A phenylalanine, the only one at the site, lay among the β-strand residues of the target, a DUF3630 family protein from Leptospira gomenensis. The binder designed against it was an antibody Fv.

Target sequence: MQKYSWYRNEKGIYLCLSEYDSYDSFDEALDLIYKLLNCSFTEPIDAGYMKISDFNYEEEKLTLVFHEDLGCSIFGSFTQEETLKKIASLLPELKET

Starting design: VH: QVQLVQSGAEVKKPGASVKVSCKVSGYSLSDRNMHWVRQAPGKGLEWMGGFLAQFDVPIYAQKFQGRVTMTEDTSTDTAYMELSSLRSEDTAVYYCATSDLSVELLAQFGPWGQGTLVTVSS VL: QSVVTQPPSVSAAPGQKVTISCSGSSSNIGRYDVSWYQQLPGTAPKLLIYDNNKRPSGIPDRFSGSKSGTSATLGITGLQTGDEADYYCGTRESGSFDLVFGGGTKLTVL

The predicted pose of the binder on its target:
């Protein structure tokens, strides 16, 4: 099982975090990114079916988002694809369950 | 050069619905969040909800949950707010206003539309 | 009634200084930045101050803002008759999208 997957729409690129696919896992995903990247997050906005929080990595703003259809994902613009790929390479390996 | 132009005044009876439009020019509707704020005659400003453009979803103030629908048509750069089950207390000027896509700047509104008076009378 | 409060009115003579307060709690002003809006009679609100104390381009420096604890203050010096308007503070409420405005303050320039 891959540790991540990609989703793209006309707004940008989502790096979907495979193990973090529920509303309750947002705080766990946030903690993972904090530990991996040593970055701080804005206070999350919680709309019940969606949570969002911004963070900065290498002077670029990115957004951690939970959405029922995508799980937890890191969102960026099309110009941030290389930054998202760098983050993906740092994600811990997933084990099959 | 940046403008938000709203649809004209409306007179409605209690129990009806109203749909107010807000057409953006000078930049794309998808580049900013859109909020709806109303103001009853002689009263203050009241936030009704907003549309998060990055994620294509609306977020409604709890008071209006179940009565309001906010949508956007990016092909015409037009935002819509529909309020149902109107009461006399809903008589107000309804404004659209934008904010930056950044979560940190979400509550900084501007530019604003000119406002749409909705009068609810029997 | 608004969870963020403002005096209903203030007045001062042309050329004088006035301040308008905006009082909240730890769940709003104590946590989030404050914006100020000017609403001239018969017009839409206009952003006057953002991030507690910053002015957008085109806003003269006689308008200032500050925040301390759970309160924010709009200051206006060199009052002009054209400053006669309603003034609103705005901020966020903790843990939600609930965006809140103060009740508004009518400034009369006498």
């Amino acid at each position: 099982m891959q540790k991540y997957s990609w989703y793209r729409n006309e707004k940008g690129i989502y790096l979907c975090l495979s193990e973090y696919d529920s509303y309750d896992s947002f705080d766990e995903a946030l903690d993972l990114i904090y530990k991996l990247l040593n970055c701080s997050f804005t206070e999350p906005i919680d709309a019940g079916y969606m949570k969002i929080s911004d963070f900065n990595y290498e002077e670029e703003k990115l957004t951690l988002v939970f959405h029922e259809d995508l799980g937890c994902s890191i969102f960026g613009s099309f110009t941030q694809e290389e930054t998202l790929k760098k983050i993906a390479s740092l994600l811990p390996e997933l084990k099959e369950t | 050069q940046v403008q938000l132009v709203q649809s004209g005044a409306e007179v409605k009876k209690p129990g009806a619905s109203v749909k107010v439009s807000c057409k953006v020019s000078g930049y794309s509707l998808s580049d900013r969040n859109m909020h709806w704020v109303r103001q009853a005659p002689g009263k203050g400003l009241e936030w009704m909800g907003g549309f998060l453009a990055q994620f294509d979803v609306p977020i409604y103030a709890q008071k209006f949950q179940g009565r309001v629908t906010m949508t956007e048509d990016t092909s015409t750069d037009t935002a819509y707010m529909e309020l149902s089950s109107l009461r006399s207390e809903d008589t107000a000027v309804y404004y659209c206003a934008t904010s930056d896509l950044s979560v940190e700047l979400l509550a900084q509104f501007g530019p604003w539309g000119q406002g749409t008076l909705v009068t609810v009378s029997s | 009634q608004s969870v963020v409060t403002q005096p209903p009115s203030v007045s001062a003579a042309p050329g004088q200084k006035v301040t308008i307060s905006c009082s909240g709690s730890s769940s709003n002003i104590g946590r989030y930045d404050v914006s100020w809006y000017q609403q001239l009679p018969g017009t839409a609100p206009k952003l006057l101050i953002y991030d507690n104390n910053k002015r957008p381009s085109g806003i003269p420096d006689r308008f200032s803002g500050s925040k301390s604890g759970t309160s924010a203050t709009l200051g206006i010096t060199g009052l002009q008759t054209g400053d006669e308007a309603d003034y609103y503070c705005g901020t966020r409420e903790s843990g939600s999208f609930d965006l809140v405005f103060g009740g508004g303050t009518k400034l009369t320039v006498l």

All structures and binding outcomes described here were computed, with no affinity measurement behind them. Binder residues are marked VH or VL and numbered sequentially along each chain; unmarked residues belong to the target. Each trial was compared with its parent, the best design at that point.

The first trial made the replacement VH V103I in CDR-H3. The starting design could not be placed reliably on the target, so the valine's contacts were unknown. The variant was predicted to bind about on par with the parent and was not kept. Its placement was also uncertain, leaving the role of the added carbon unclear.

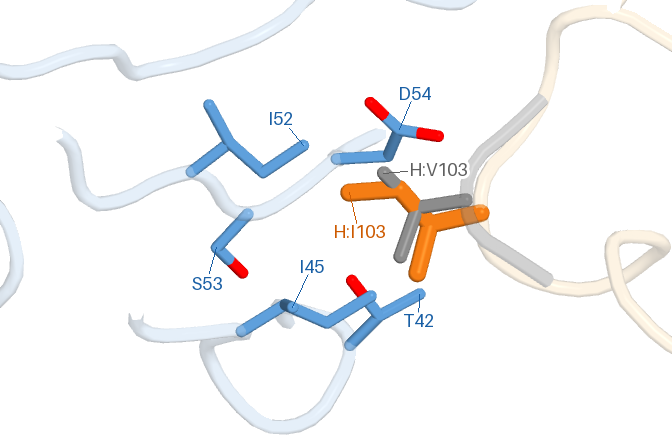
VH V103I with target Thr42, Ile45, Ile52, Ser53 and Asp54, showing the old side chain in gray, the new in orange and target residues in blue. Only one of the repeated predictions is pictured each time, with dashes for its possible hydrogen bonds; the text counts only contacts that most of the models share.

The second trial, VH L52R + VL F97W, altered CDR-H2 and CDR-L3 at positions whose contacts were likewise undefined. By prediction, the pair probably left the binder holding the target less tightly, and it was dropped. No dependable binding mode emerged, and the cost of the new charge could not be separated from that of the larger ring.

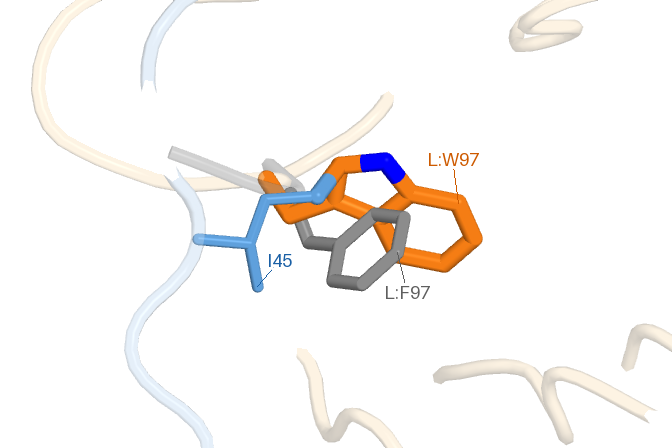
VL F97W near target Ile45, with the old binder laid onto the new pose.

In the third trial, VH Q54N shortened a CDR-H2 glutamine with no assignable contacts. Carrying this replacement, the modelled complex appeared more stable, and the variant became the parent. The binder now took a defined position, with VH Asn54 resting against Phe75. An amide shorter by one methylene may have let the loop settle closer to the target's strands.

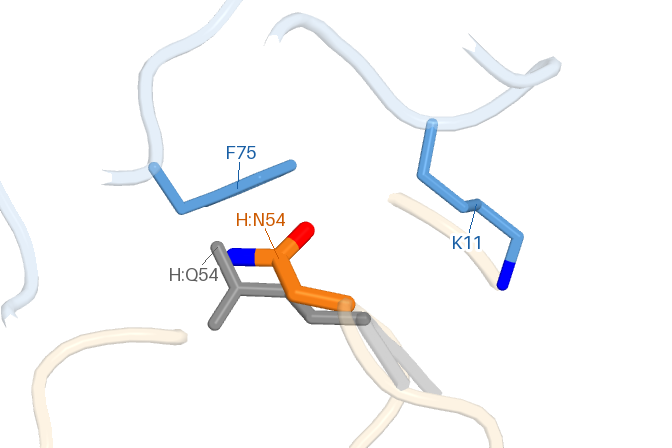
VH Q54N with target Lys11 and Phe75.

The fourth trial, VH S99E, changed a CDR-H3 serine that had no persistent contact with the target. Binding was expected to decrease sharply, and the serine was retained. The variant lost its defined placement. No direct contact explained this, although a longer, charged side chain could have disturbed the conformation of the loop.

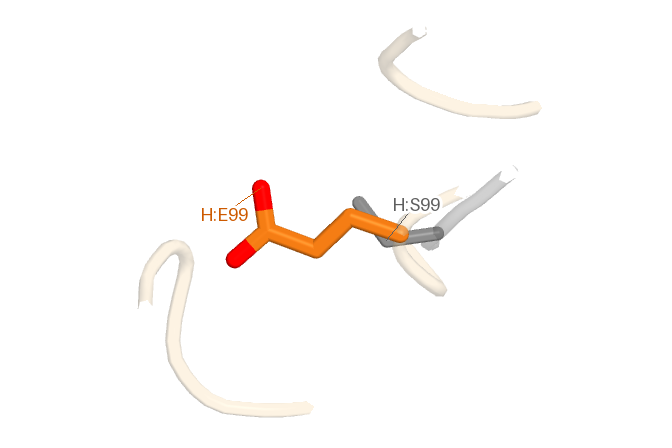
VH S99E, with no target residue close enough to be drawn.

The fifth trial introduced VH V103W. In the parent, the valine lay against Ile45, Ile52 and Asp54, and a backbone hydrogen bond joined it to Asp54. The variant was predicted to be a looser binder and was discarded. It could no longer be positioned with confidence, suggesting that the indole was too bulky for a surface that accommodated valine.

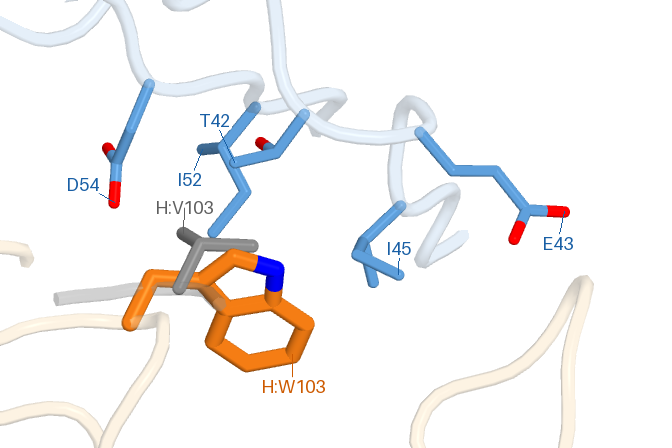
VH V103W with target Thr42, Glu43, Ile45, Ile52 and Asp54.

In the sixth trial, VH L106I replaced a CDR-H3 leucine that touched Ile45. The computation indicated that this probably tightened binding, and the replacement was carried forward. The isoleucine itself made no steady contact in this model, but VH Leu105 and VL Phe97 now met Ile45. VH Val103 exchanged its contact with Ile45 for one with Ser53, and VH Glu104 lost a salt bridge to Lys61. Moving the side-chain branch nearer the backbone seems to have helped indirectly, by redistributing the packing around Ile45.

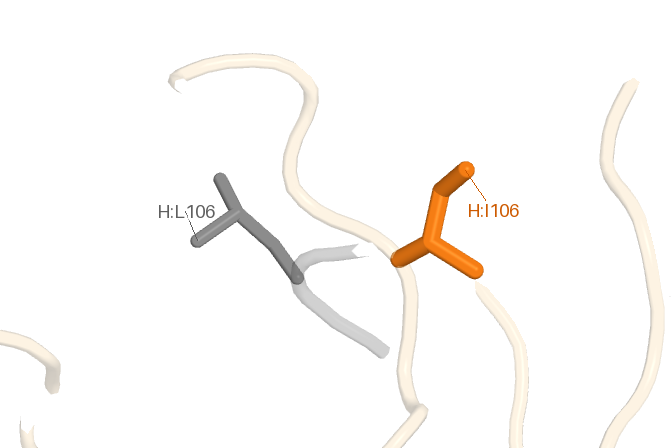
VH L106I, with the old binder laid onto the new pose and no target residue near enough to be drawn.

The seventh trial, VH S102T, added a methyl group to a CDR-H3 serine that hydrogen-bonded to Asp54 and Lys61. With threonine, the predicted complex appeared less stable than that of the parent, so serine stayed. The hydrogen bonds survived, and the contacts therefore did not account for the decline.

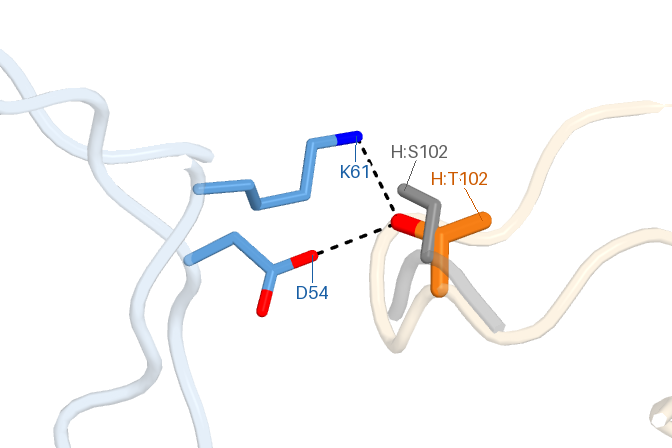
VH S102T with target Asp54 and Lys61.

The eighth trial combined VH F55T + VL R92K. The CDR-H2 phenylalanine was nestled against Met50, Ile52, Thr63 and Phe75, while the CDR-L3 arginine formed a salt bridge with Glu43. Once both were replaced, binding was expected to fall far below that of the parent, and neither replacement was kept. The binder had no reliable placement. Threonine plausibly covered too little of the largely hydrophobic patch, and lysine preserved arginine's charge without its geometry, but the trial isolated neither effect.

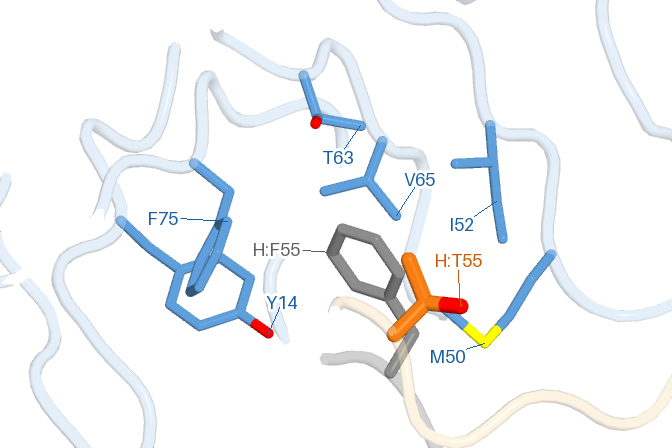
VH F55T, laid onto the earlier design's pose, with target Tyr14, Met50, Ile52, Thr63, Val65 and Phe75.

In the ninth trial, VH F55Y added only a hydroxyl to the ring seated on Met50, Ile52, Thr63 and Phe75. The variant was predicted to bind far more loosely than the parent and was rejected. Its binding mode was again unresolved. The likely reason was a close-fitting, mostly nonpolar seat, where a hydroxyl would need extra room and would shed water without adequate compensation.

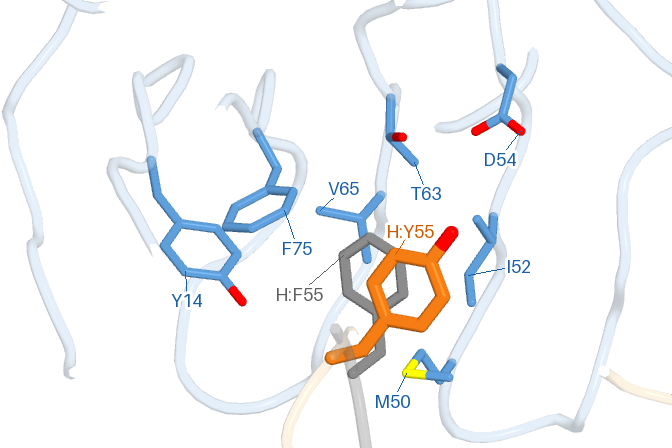
VH F55Y with target Tyr14, Met50, Ile52, Asp54, Thr63, Val65 and Phe75.

The tenth trial, VH N54Y, put an aromatic ring in place of the asparagine that leaned on Phe75. In the prediction, this probably left the binder much less tightly bound, and asparagine was retained. No trustworthy arrangement of the complex remained. Since both glutamine and tyrosine fared worse than asparagine, space here seemed limited, despite the aromatic neighbour.

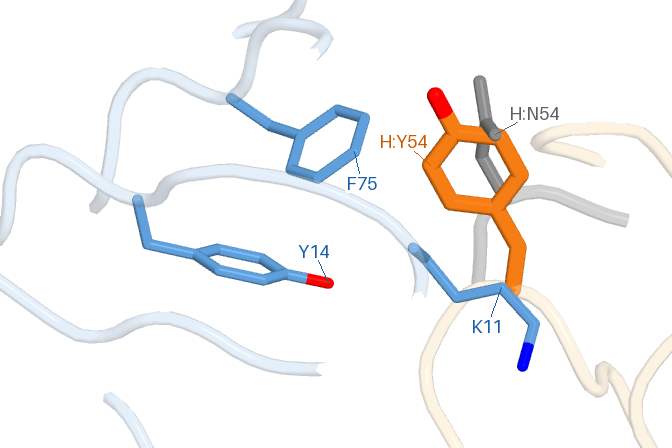
VH N54Y with target Lys11, Tyr14 and Phe75.

The eleventh trial, VL R92E, reversed the charge of the arginine paired with Glu43. Carrying the glutamate, the computed complex appeared far less stable, and the parent stood. The new residue made no lasting contact with the target, and VH Val103 lost touch with Ser53. Exchanging a salt bridge for repulsion between carboxylates was the simplest interpretation.

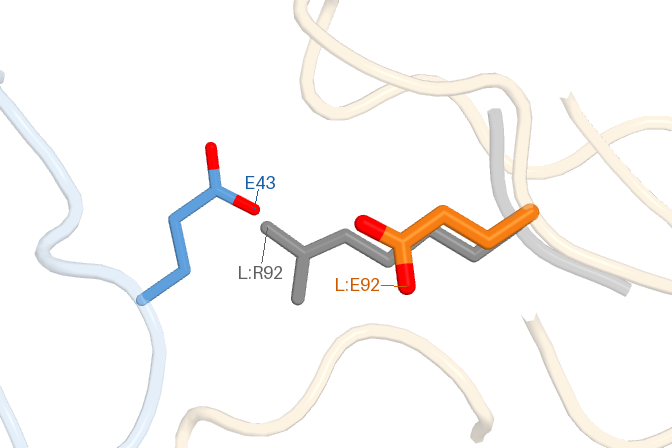
VL R92E with target Glu43.

In the twelfth trial, VL Y32G removed the side chain of a CDR-L1 tyrosine that hydrogen-bonded to Glu43. Binding was expected to stay about level with the parent, and the replacement was not adopted. Glycine made no steady contact, and the salt bridge from VL Arg31 to Glu43 also disappeared, but VL Ser94 gained a hydrogen bond to that glutamate. This new partner may have offset the losses.

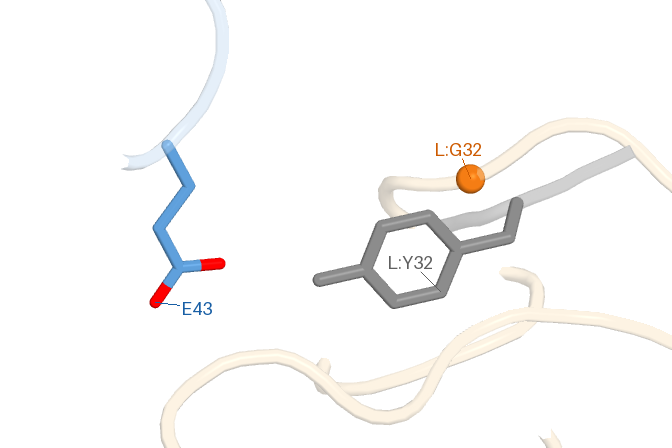
VL Y32G with target Glu43.

The thirteenth trial was VH A53S + VH A107Q. The first alanine, in CDR-H2, had a backbone hydrogen bond with Lys11; the second, in CDR-H3, had no regular target partner. The variant was predicted to be a tighter binder and became the parent. VH Ser53 kept the backbone bond, while VH Gln107 remained without a steady contact. Elsewhere, VH Phe55 reached Tyr14, VH Pro58 gained a backbone hydrogen bond with Tyr49, and VH Val103 met Thr42 instead of Ser53. VH Ile59 and VH Leu105 both parted from Ile45. The benefit may have come from a reseating of the two loops, and could not be credited to either replacement alone.

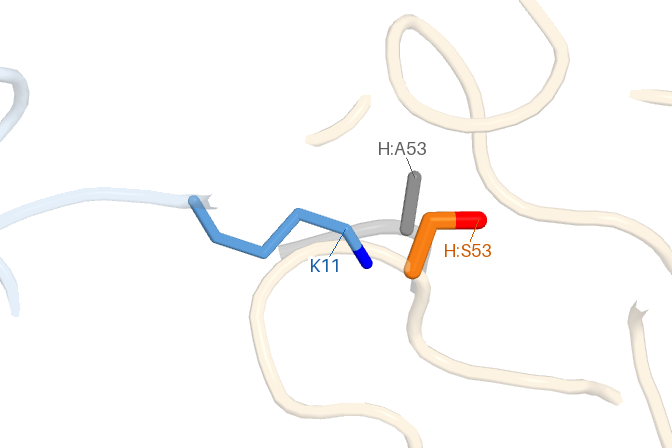
VH A53S with target Lys11.

The fourteenth trial repeated VH V103I, now in a parent whose valine touched Thr42, Ile45, Ile52 and Asp54 and had a backbone hydrogen bond with Asp54. Here the replacement probably weakened binding, as modelled, and valine stayed. Isoleucine preserved the hydrogen bond and most of the packing, but traded Thr42 for Ser53. Together with the tryptophan result, this suggested a snug fit for valine. The same replacement may have been neutral earlier because the starting design had no settled interface to disturb.

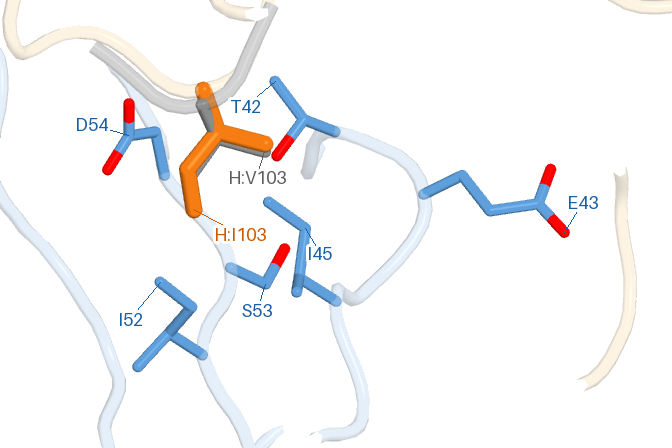
VH V103I with target Thr42, Glu43, Ile45, Ile52, Ser53 and Asp54.

In the fifteenth trial, VL S96T changed a CDR-L3 serine that did not consistently reach the target. With this replacement, the modelled complex appeared less stable, and the variant was set aside. Threonine also found no partner, while VH Val103 lost its contact with Thr42. Any effect was presumably indirect, and the contacts did not show how it arose.

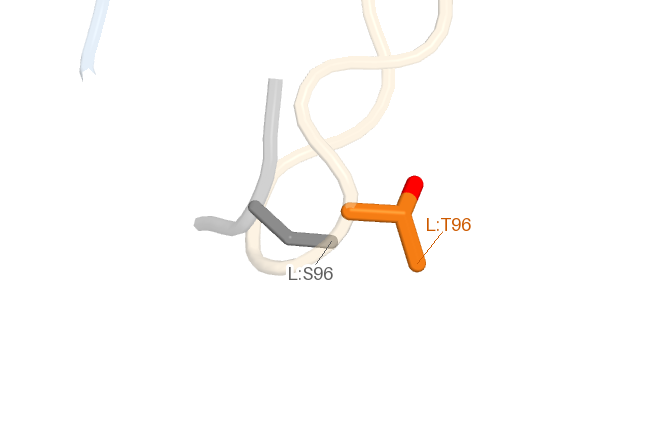
VL S96T, with no target residue close enough to be drawn.

The sixteenth trial, VH L101F, enlarged a CDR-H3 leucine that lacked a stable target contact. Binding was expected to decrease greatly relative to the parent, and leucine was kept. The phenylalanine only grazed Asp54, and VH Ser102 gained a hydrogen bond to Lys61. These changes did not explain so large a loss, although the ring may have strained the loop's own packing.

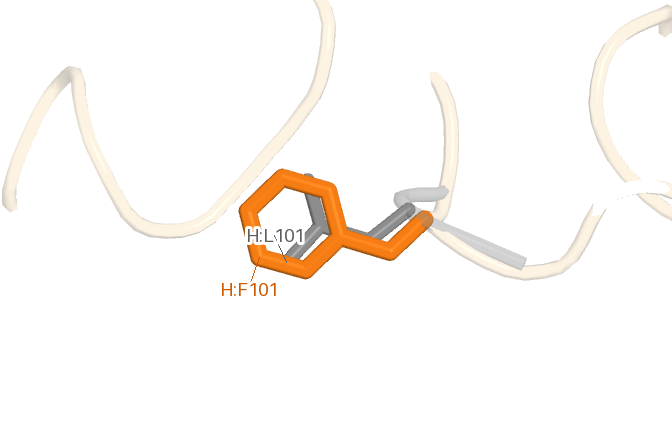
VH L101F, with no target residue near enough to be shown.

The best design overall was thus the product of the thirteenth trial, carrying VH Q54N + VH L106I + VH A53S + VH A107Q. It was predicted to bind far better than the starting design, through a confidently modelled interface.

Final design: VH: QVQLVQSGAEVKKPGASVKVSCKVSGYSLSDRNMHWVRQAPGKGLEWMGGFLSNFDVPIYAQKFQGRVTMTEDTSTDTAYMELSSLRSEDTAVYYCATSDLSVELIQQFGPWGQGTLVTVSS VL: QSVVTQPPSVSAAPGQKVTISCSGSSSNIGRYDVSWYQQLPGTAPKLLIYDNNKRPSGIPDRFSGSKSGTSATLGITGLQTGDEADYYCGTRESGSFDLVFGGGTKLTVL

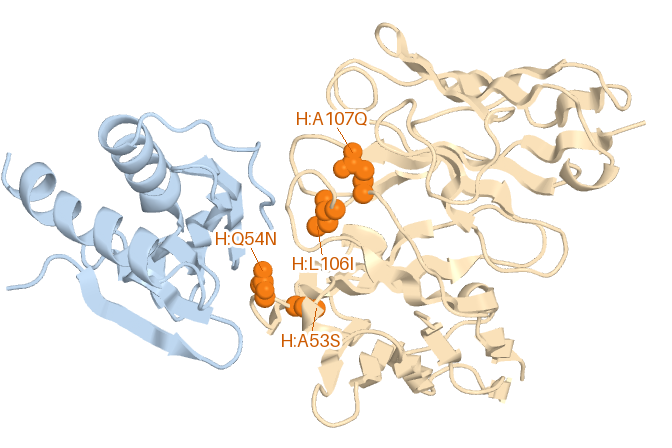
The whole final complex, with the target in pale blue, the binder in pale orange and side chains that differ from the start as orange spheres.

Taken together, the predictions favored closely fitted nonpolar side chains against the target's strands and the loop bearing Ile45. In CDR-H2, this meant phenylalanine at VH 55, covering Tyr14, Met50, Ile52, Thr63, Val65 and Phe75, beside a compact asparagine at VH 54. Around them, VH Val57 lay against Tyr49 and Met50, and Lys11 was held by a backbone hydrogen bond with VH Ser53 and a salt bridge with VH Asp56. In CDR-H3, the preference was for a small valine at VH 103, against Thr42, Ile45, Ile52 and Asp54, and for serine at VH 102, next to Lys61. Isoleucine was favored at VH 106, which did touch Ile45 in the final model, whereas VH Ser53 and VH Gln107 were supported only as a pair.

Near Glu43, the predictions favored arginine at VL 92. In the final model it hydrogen-bonded to the backbone of Pro44, while VL Arg31 supplied the salt bridge to Glu43; VL Tyr32 also engaged that glutamate but had appeared dispensable. The changes most strongly disfavored on their own were a hydroxyl on the VH 55 ring, an aromatic side chain at VH 54 or VH 101, and glutamate at VL 92 or VH 99. Added bulk at VH 102, VH 103 or VL 96 carried a smaller but clear predicted cost once the interface had formed, so even positions without a steady target contact could not be assumed free to change.